# Side chains at the interface of a minibinder and a fungal AA1-like domain

The target is an AA1-like domain-containing protein from the Hyaloscypha hepaticicola/Rhizoscyphus ericae species complex.

Target sequence: MKFTTSLVAAATLLTTALGAPTGISARDAQQTWTITDFTISNNTDNLSSKFNFNIVDSANSSTPCYIANAYPTGTSIDARCAAPGDNGPTSNSTNPYSISWYYDSYSDQAIMEVFTYVQAAVFLYPRASTMLEGVTEDDVGPNTARWLPVG

Starting binder: GKKMTYEHIINIAIKIVRDFLKKMPGSDKDQIKEYLKAILEALSEKNEDFDPEELLKEAEEELEEYA

Backbone model:
Amino acid sequence: MKFTTSLVAAATLLTTALGAPTGISARDAQQTWTITDFTISNNTDNLSSKFNFNIVDSANSSTPCYIANAYPTGTSIDARCAAPGDNGPTSNSTNPYSISWYYDSYSDQAIMEVFTYVQAAVFLYPRASTMLEGVTEDDVGPNTARWLPVG
Amino acid sequence: GKKMTYEHIINIAIKIVRDFLKKMPGSDKDQIKEYLKAILEALSEKNEDFDPEELLKEAEEELEEYA
């Protein structure tokens, strides 16, 4: 691939390597998501925690994800992302992302699935207890999202 | 912390896929297999670098009892 044209650069940037050109557009191809600024903090009035992070897609579009009440140890979480500062999920949220979180106490690792109606990706956090104590983590990728069937 | 064992990786991957199937119950088996493989690759890369194809074979056998 040569890096000499704006049209090629746009297509190449989205795929960077020459391969199947028509099926690799940003909307139709697998995308890479990253997680930035992931912080878990405790709620003061119960045993739950707050999740706060950003989901960055292949187009560098950043979407905040806030989970107001989560139980990140010993249980799984299934939650829809809310806007930062909300006290909980709202019925009129336009955020397309949801998460699932699973903590393995034996290894102190957590797995977070991030998904939309059509794609999902998996992120691994290999010292989850430090995050539970408030240490901010990034996952700068690449975690390749998969197209999901619409059921 | 400790690294996940072979069995823990499989159990976690199956749980993630099982939770996904509750949300998307009409999912195609080939796409479920591809998703399961992606999870196992991520988990094996961060732990003991187990063979993802061996992990996938065992996980598929357990998952078929669910689906």
């Amino acid at each position: 691939m040569k890096f000499t044209t704006s049209l090629v650069a746009a297509a190449t940037l989205l795929t960077t390597a020459l391969g199947a050109p028509t099926g690799i557009s940003a909307r139709d191809a697998q995308q890479t998501w990253t997680i930035t600024d992931f912080t878990i903090s405790n709620n003061t009035d119960n045993l739950s925690s707050k999740f706060n992070f950003n989901i960055v897609d292949s187009a560098n579009s950043s979407t905040p994800c806030y989970i107001a009440n989560a139980y990140p140890t010993g249980t799984s979480i299934d939650a829809r992302c809310a806007a930062p500062g909300d006290n909980g999920p709202t019925s009129n949220s336009t955020n397309p992302y949801s998460i699932s979180w699973y903590y393995d106490s034996y290894s102190d690792q957590a797995i977070m699935e991030v998904f939309t109606y059509v794609q999902a990706a998996v992120f691994l956090y290999p010292r989850a207890s430090t995050m539970l104590e408030g240490v901010t983590e990034d996952d700068v990728g690449p975690n390749t999202a998969r197209w999901l069937p619409v059921g | 912390g400790k690294k996940m064992t072979y069995e823990h990786i499989i159990n976690i991957a199956i749980k993630i896929v099982r939770d996904f199937l509750k949300k998307m119950p009409g999912s195609d088996k080939d796409q479920i297999k591809e998703y399961l493989k992606a999870i196992l690759e991520a988990l094996s890369e961060k732990n003991e670098d187990f063979d993802p194809e061996e992990l996938l074979k065992e996980a598929e056998e357990e998952l078929e009892e669910y689906a």

All structures here are computed, so every effect on binding is a prediction, not a measurement.

## Helix 1 and the target's polar patch

For p.Asp19Asn, predicted binding to the target is much higher. In the binder's first helix, Asp19 lies near target Asp78, a charge of the same sign. The neutral Asn19 hydrogen-bonds to target Ser100 and Glu113, and the binder settles into a shifted pose. The gain plausibly comes from exchanging repulsion for hydrogen bonds with a side chain of nearly the same size. This variant becomes the reference, the design on which substitutions are made and against which they are judged.

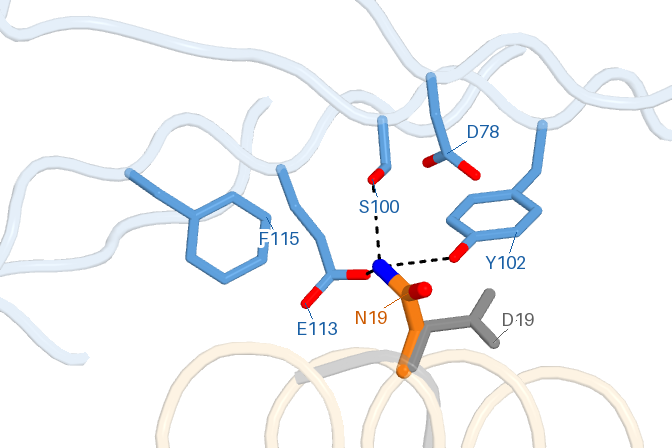
Binder p.Asp19Asn near target Asp78, Ser100 and Glu113, with the old binder laid onto the new pose, the old side chain gray, the new one orange and target residues blue. In every panel, a dashed line is a polar contact in that particular model; the text follows the consensus of the predictions, so the two can differ.

It is p.Lys2Ile, p.Asn19Arg and p.Glu34Phe whose joint consequences come next: modelled binding worsens sharply. No reliable placement of the binder emerges, so new contacts cannot be read. In the reference, binder Lys2 lies against target Tyr106 and Glu34 only grazes the target. The long arginine may not fit where Asn19 forms its hydrogen bonds, but its effect is not isolated.

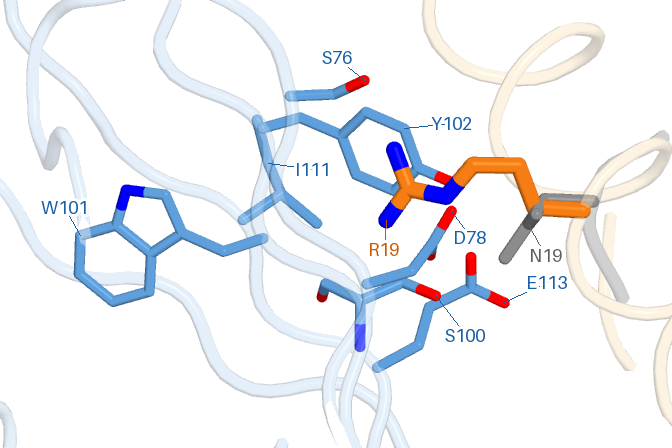
Binder p.Asn19Arg near target Asp78, Ser100 and Glu113, with the variant laid onto the earlier pose.

## Helix 2 and the neighboring face of helix 1

The predicted grip of the variant with p.Gln31Leu and p.Leu43Ser loosens greatly. Again the model cannot position the binder with confidence. In the reference, these helix 2 residues meet target Trp147 and Leu124, respectively. A small polar serine would be a poor replacement in a leucine-to-leucine contact, though either substitution could be responsible.

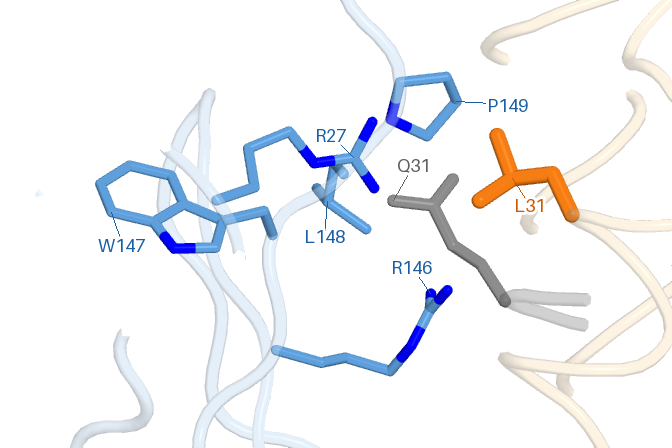
Binder p.Gln31Leu with target Trp147, Leu148 and Pro149.

With p.Phe20Ser, p.Lys37Ile and p.Glu53Tyr in place, computed binding falls. Binder positions 37 and 53 make no lasting target contact before or after. Phe20 rests on target Ala120, whereas Ser20 hydrogen-bonds to target Glu113 in a shifted pose. The new bond may be too little compensation for a buried ring, although the other two substitutions could act through the fold.

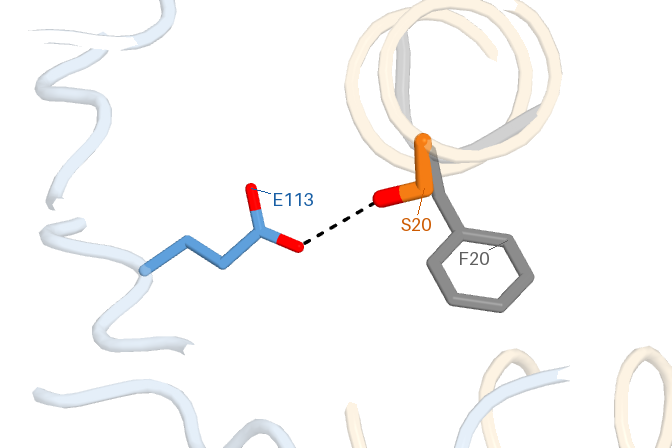
Binder p.Phe20Ser and target Glu113, with the old binder laid onto the new pose.

The binder bearing p.Glu34Leu is predicted to engage the target less tightly than the reference does. Glu34 only brushes target Pro142, Thr144 and Trp147, and the leucine finds no stable partner. The pose moves, and binder Tyr35 loses target Val122. A hydrophobic side chain seems to offer little at this rim position.

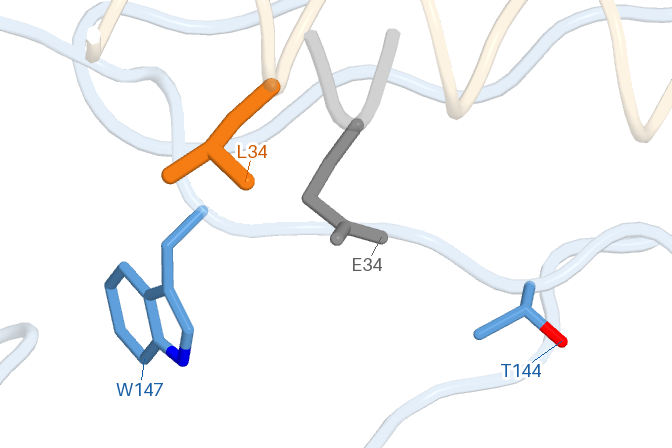
Binder p.Glu34Leu beside target Thr144 and Trp147.

Swapping in p.His8Gln, p.Ile12Met and p.Ala38Leu is expected to make a stronger binder. Position 8 gives up a hydrogen bond to target Asp104 and leans on target Tyr106. Met12 keeps contact with Asp104 and adds target Tyr102. In helix 2, Ala38 touches target Gly141, while the larger Leu38 reaches target Val122.

The pose shifts, bringing binder Phe20 against target Val150. Longer nonpolar side chains may fill the interface better, but no single substitution can take the credit. All three are carried into the new reference.

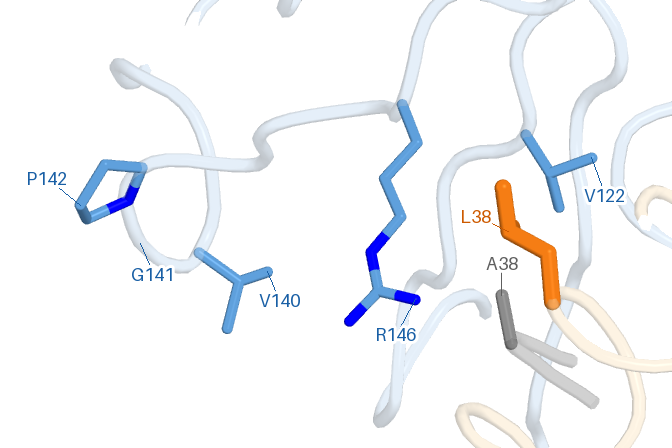
Binder p.Ala38Leu with target Val122, Gly141 and Arg146.

## The target's C-terminal loop and adjoining strands

For p.Gln31Asp, modelled binding is lower. Binder Gln31 lies against target Val150, while the shorter, charged aspartate meets target Pro149. As the pose shifts, binder Phe20 and Met24 both lose Val150. The cost may lie in this rearrangement more than in the aspartate's own contact.

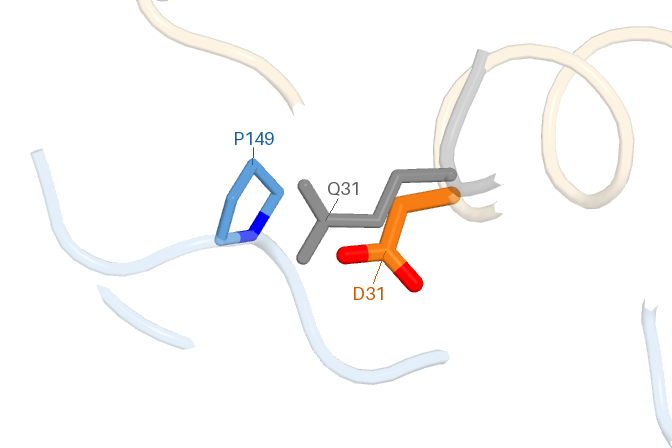
Binder p.Gln31Asp and target Pro149, with the old binder laid onto the new pose.

When p.Lys3Pro, p.Met24His and p.Ala42Val are combined, predicted binding worsens greatly. Binder position 3 stays marginal, and Val42 gains contact with target Val122. Met24, in the loop after helix 1, sits against target Tyr117 and Val150, whereas His24 only skims target Phe115 and Pro149. That lost nonpolar contact is a likely cause, though this variant alone cannot establish it.

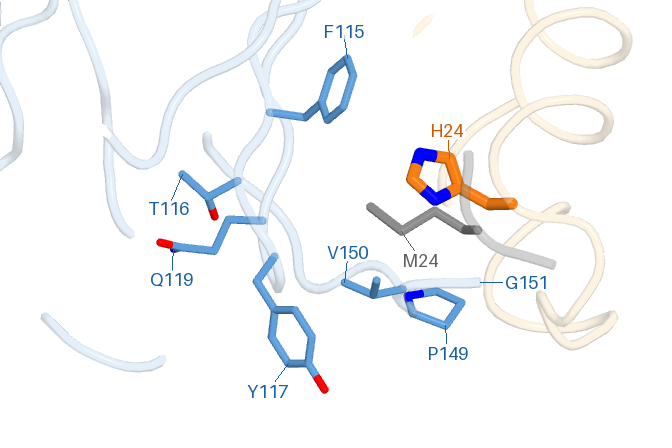
Binder p.Met24His among target Phe115, Tyr117, Pro149 and Val150.

The computed grip of the variant with p.Asn19Gly, p.Phe20His and p.Glu41Pro loosens markedly. Glycine drops the hydrogen bond that binder Asn19 makes to target Tyr102 in this reference. His20 keeps target Phe115 and bonds to target Glu113, but loses Val150. Pro41 removes a salt bridge to target Arg146. Glycine and proline also tend to destabilize helices, so several explanations are possible.

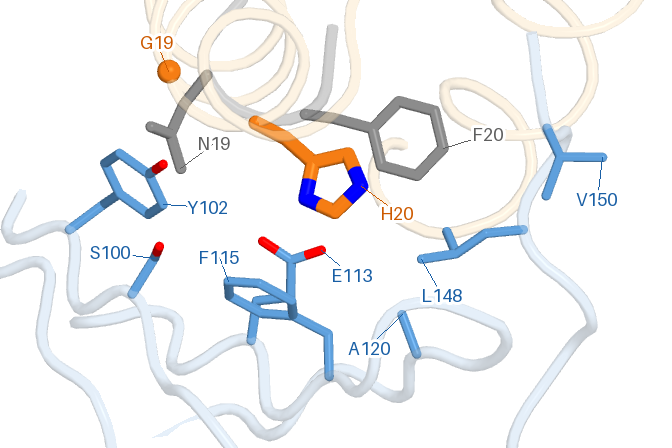
Binder p.Asn19Gly and p.Phe20His with target Tyr102, Glu113, Phe115 and Val150.

With p.Glu34Ser, p.Tyr35Ile and p.Leu38Lys in place, predicted binding falls steeply, and no dependable pose is found. In the reference, binder Glu34 touches target Leu148. Tyr35 hydrogen-bonds to target Glu113 while covering target Ala120 and Val122, and Leu38 also meets Val122. Isoleucine cannot supply that hydrogen bond, and lysine brings charge to a nonpolar patch. Either or both may matter.

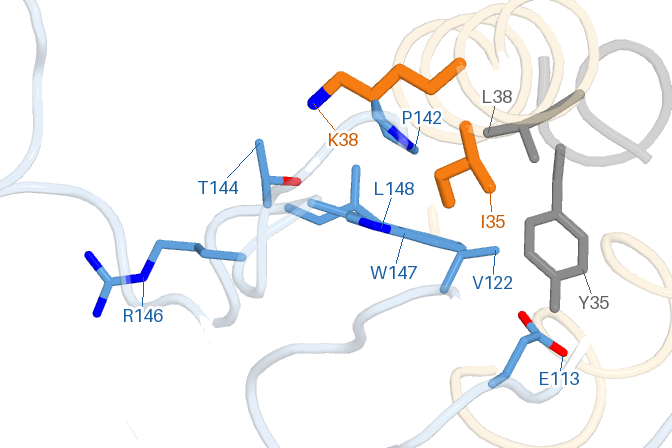
Binder p.Tyr35Ile and p.Leu38Lys with target Glu113, Val122 and Leu148.

The binder bearing p.Met24His alone engages the target far less tightly than the reference in the model. His24 retains target Val150 but loses Tyr117, and binder Lys23 loses a hydrogen bond to target Ser98. This substitution is therefore sufficient for a large predicted loss. Flexible, nonpolar methionine probably conforms to these target loops better than a rigid, polar ring.

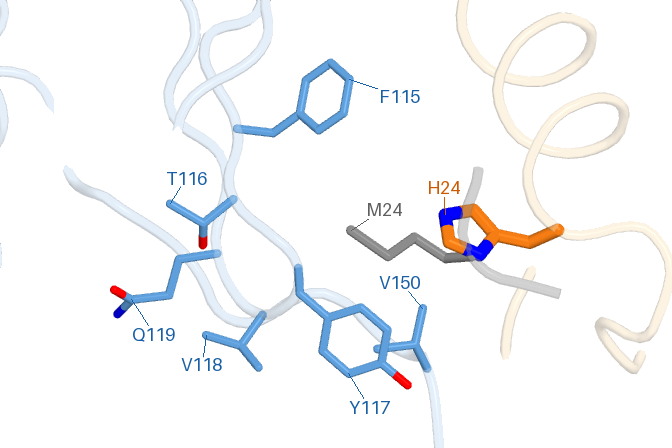
Binder p.Met24His near target Phe115, Tyr117 and Val150.

Swapping in p.Phe20Ile, p.Ala42Val and p.Asn47Ser is expected to leave a much weaker binder. Ile20 touches target Glu113 and Phe115 but no longer Val150. Val42 meets target Leu124 and Pro142, while Ser47 loses the hydrogen bond from binder Asn47 to target Gln109. The shorter side chains at 20 and 47 may outweigh the added contact at 42.

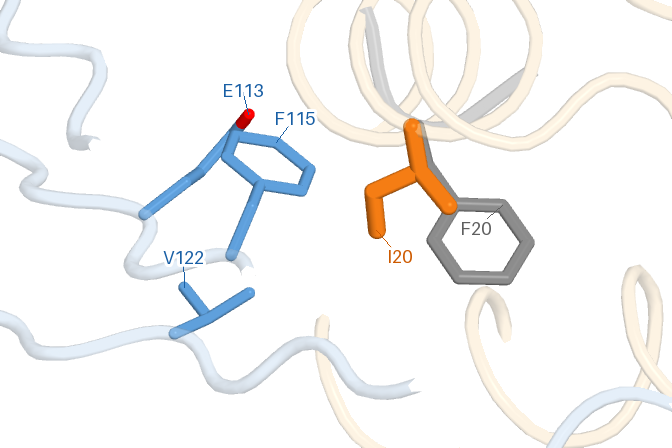
Binder p.Phe20Ile near target Glu113 and Phe115, with the old binder laid onto the new pose.

For p.Phe20Trp, computed binding is lower. The larger ring lies on target Leu148 and Pro149 instead of Phe115 and Val150, and binder Tyr35 loses target Val122. Being aromatic is apparently not enough: phenylalanine's size and shape seem to suit this space.

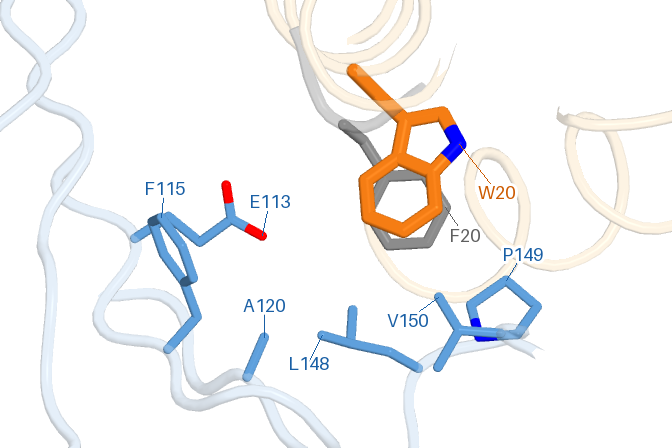
Binder p.Phe20Trp with target Phe115, Leu148, Pro149 and Val150.

It is p.Met24His with p.Gln31Arg that follows: predicted binding worsens. His24 has no persistent target contact, and position 31 moves from target Val150 to Pro149. The loss again fits a preference for methionine at 24. It is milder than with histidine alone, a difference the contacts do not explain.

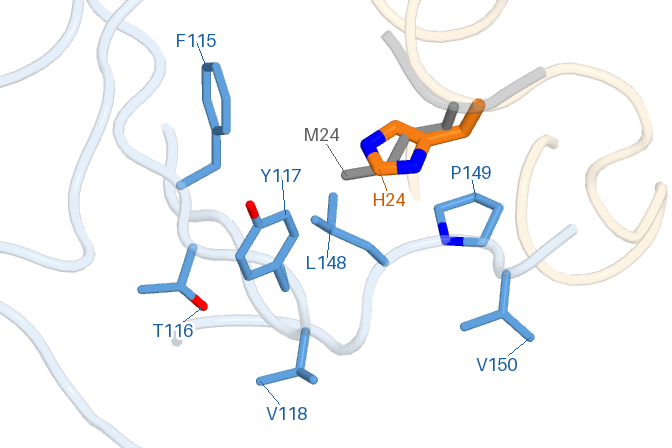
Binder p.Met24His with target Tyr117, Pro149 and Val150.

## The central strands and their edges

The modelled grip of the variant with p.Lys3Trp, p.Ile16Val and p.Gln31Met loosens greatly. Neither Trp3 nor Met31 holds a target contact. In helix 1, Val16 keeps isoleucine's partners, target Tyr102, Ile111 and Glu113, but with less bulk. The pose shifts, parting binder Phe20 and Met24 from target Val150, and Asn47 from target Gln109. These losses may explain the result, but cannot be traced to one substitution.

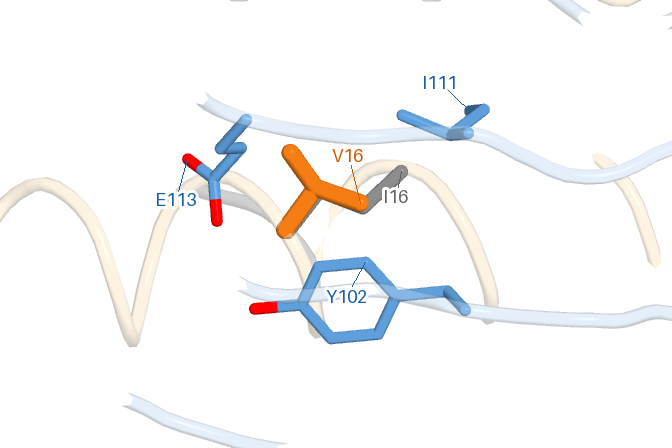
Binder p.Ile16Val against target Tyr102, Ile111 and Glu113, with the old binder laid onto the new pose.

With p.Ile16Leu and p.Ala42Val in place, predicted binding rises. Leu16 keeps the same target partners as isoleucine, with a differently branched side chain. Ala42 hardly reaches target Leu124, whereas Val42 sits against both Leu124 and Val122, even as binder Leu38 leaves Val122.

Closer nonpolar packing is a reasonable explanation, though neither substitution is tested alone. Val42 also appears in earlier unfavorable combinations, a reminder that a group's outcome does not describe each member. Both substitutions enter the new reference.

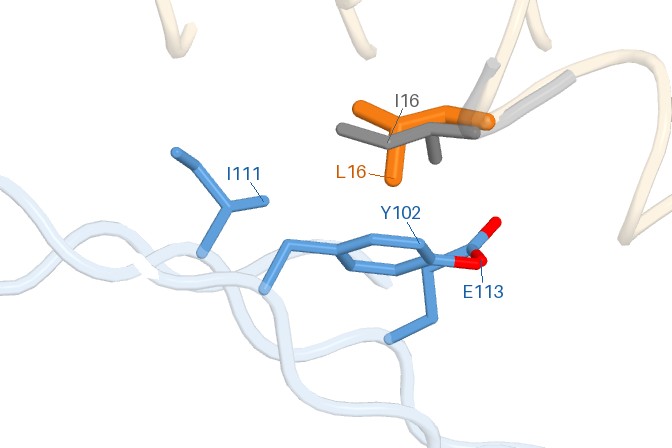
Binder p.Ile16Leu against target Tyr102, Ile111 and Glu113.

The binder bearing p.Lys23Ile is predicted to engage the target less tightly than the reference does. At this helix 1 position, both side chains touch target Asp78 and Phe115, but only lysine forms a salt bridge with Asp78. With the other contacts preserved, the lost charge pairing is the likely cause.

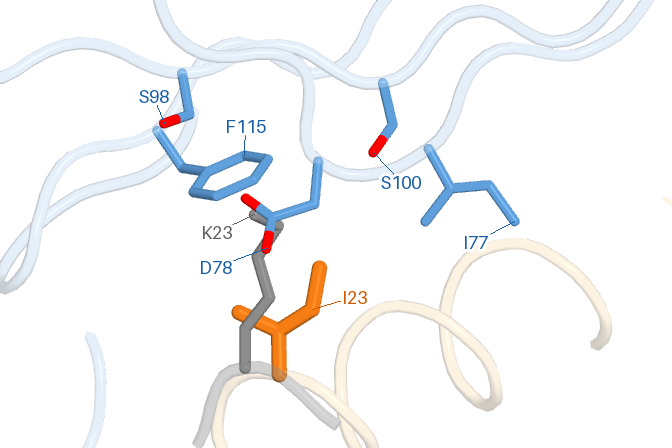
Binder p.Lys23Ile beside target Asp78 and Phe115.

Swapping p.Gln31Asp into the current reference is expected to leave about an equally good binder. Gln31 now only grazes the target's C-terminal residues, while Asp31 touches target Val150 and hydrogen-bonds to the backbone of target Gly151. The pose holds, unlike in the earlier background, which suggests that this substitution's effect depends on its surroundings. The reference keeps Gln31.

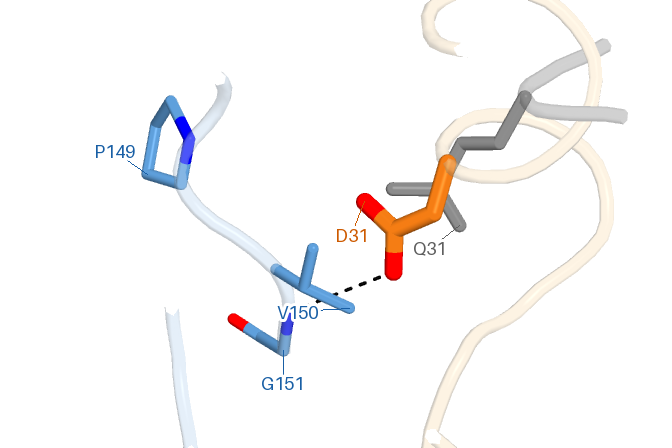
Binder p.Gln31Asp with target Pro149, Val150 and Gly151.

## The interface as a whole

The best design carries p.His8Gln, p.Ile12Met, p.Ile16Leu, p.Asp19Asn, p.Ala38Leu and p.Ala42Val. It is predicted to bind far better than the starting binder, with a confidently modelled interface.

Final binder: GKKMTYEQIINMAIKLVRNFLKKMPGSDKDQIKEYLKLILEVLSEKNEDFDPEELLKEAEEELEEYA

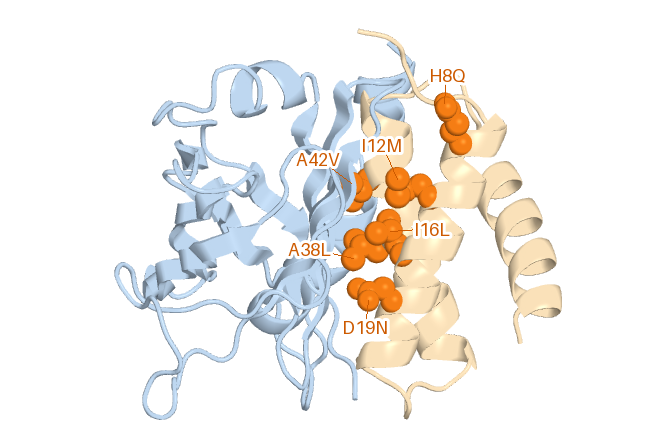
The whole final complex, with the target pale blue, the binder pale orange and side chains that differ from the start as orange spheres.

Along helix 1 and the following loop, the predictions favor a neutral hydrogen-bonding Asn19 facing target Ser100, Tyr102 and Glu113, and a positive Lys23 paired with target Asp78. They favor Phe20 and a flexible, nonpolar Met24 against the target patch formed by Phe115, Tyr117, Ala120 and Val150. These preferences have the most direct support.

With evidence only from combined substitutions, they also favor nonpolar binder residues over the target's strands: Met12 and Leu16 on Tyr102 and Ile111, Val42 on Val122 and Leu124, and Leu43 on Ile111, with Leu38 nearby on target Leu148. The best design also retains the polar links from binder Tyr35, Glu41 and Asn47 to target Glu113, Arg146 and Gln109, respectively.

The predictions disfavor an acid at binder position 19, histidine at 24, loss of the charge at 23 and leucine at 34. They also argue against enlarging Phe20 and, less directly, against shrinking it or making it polar.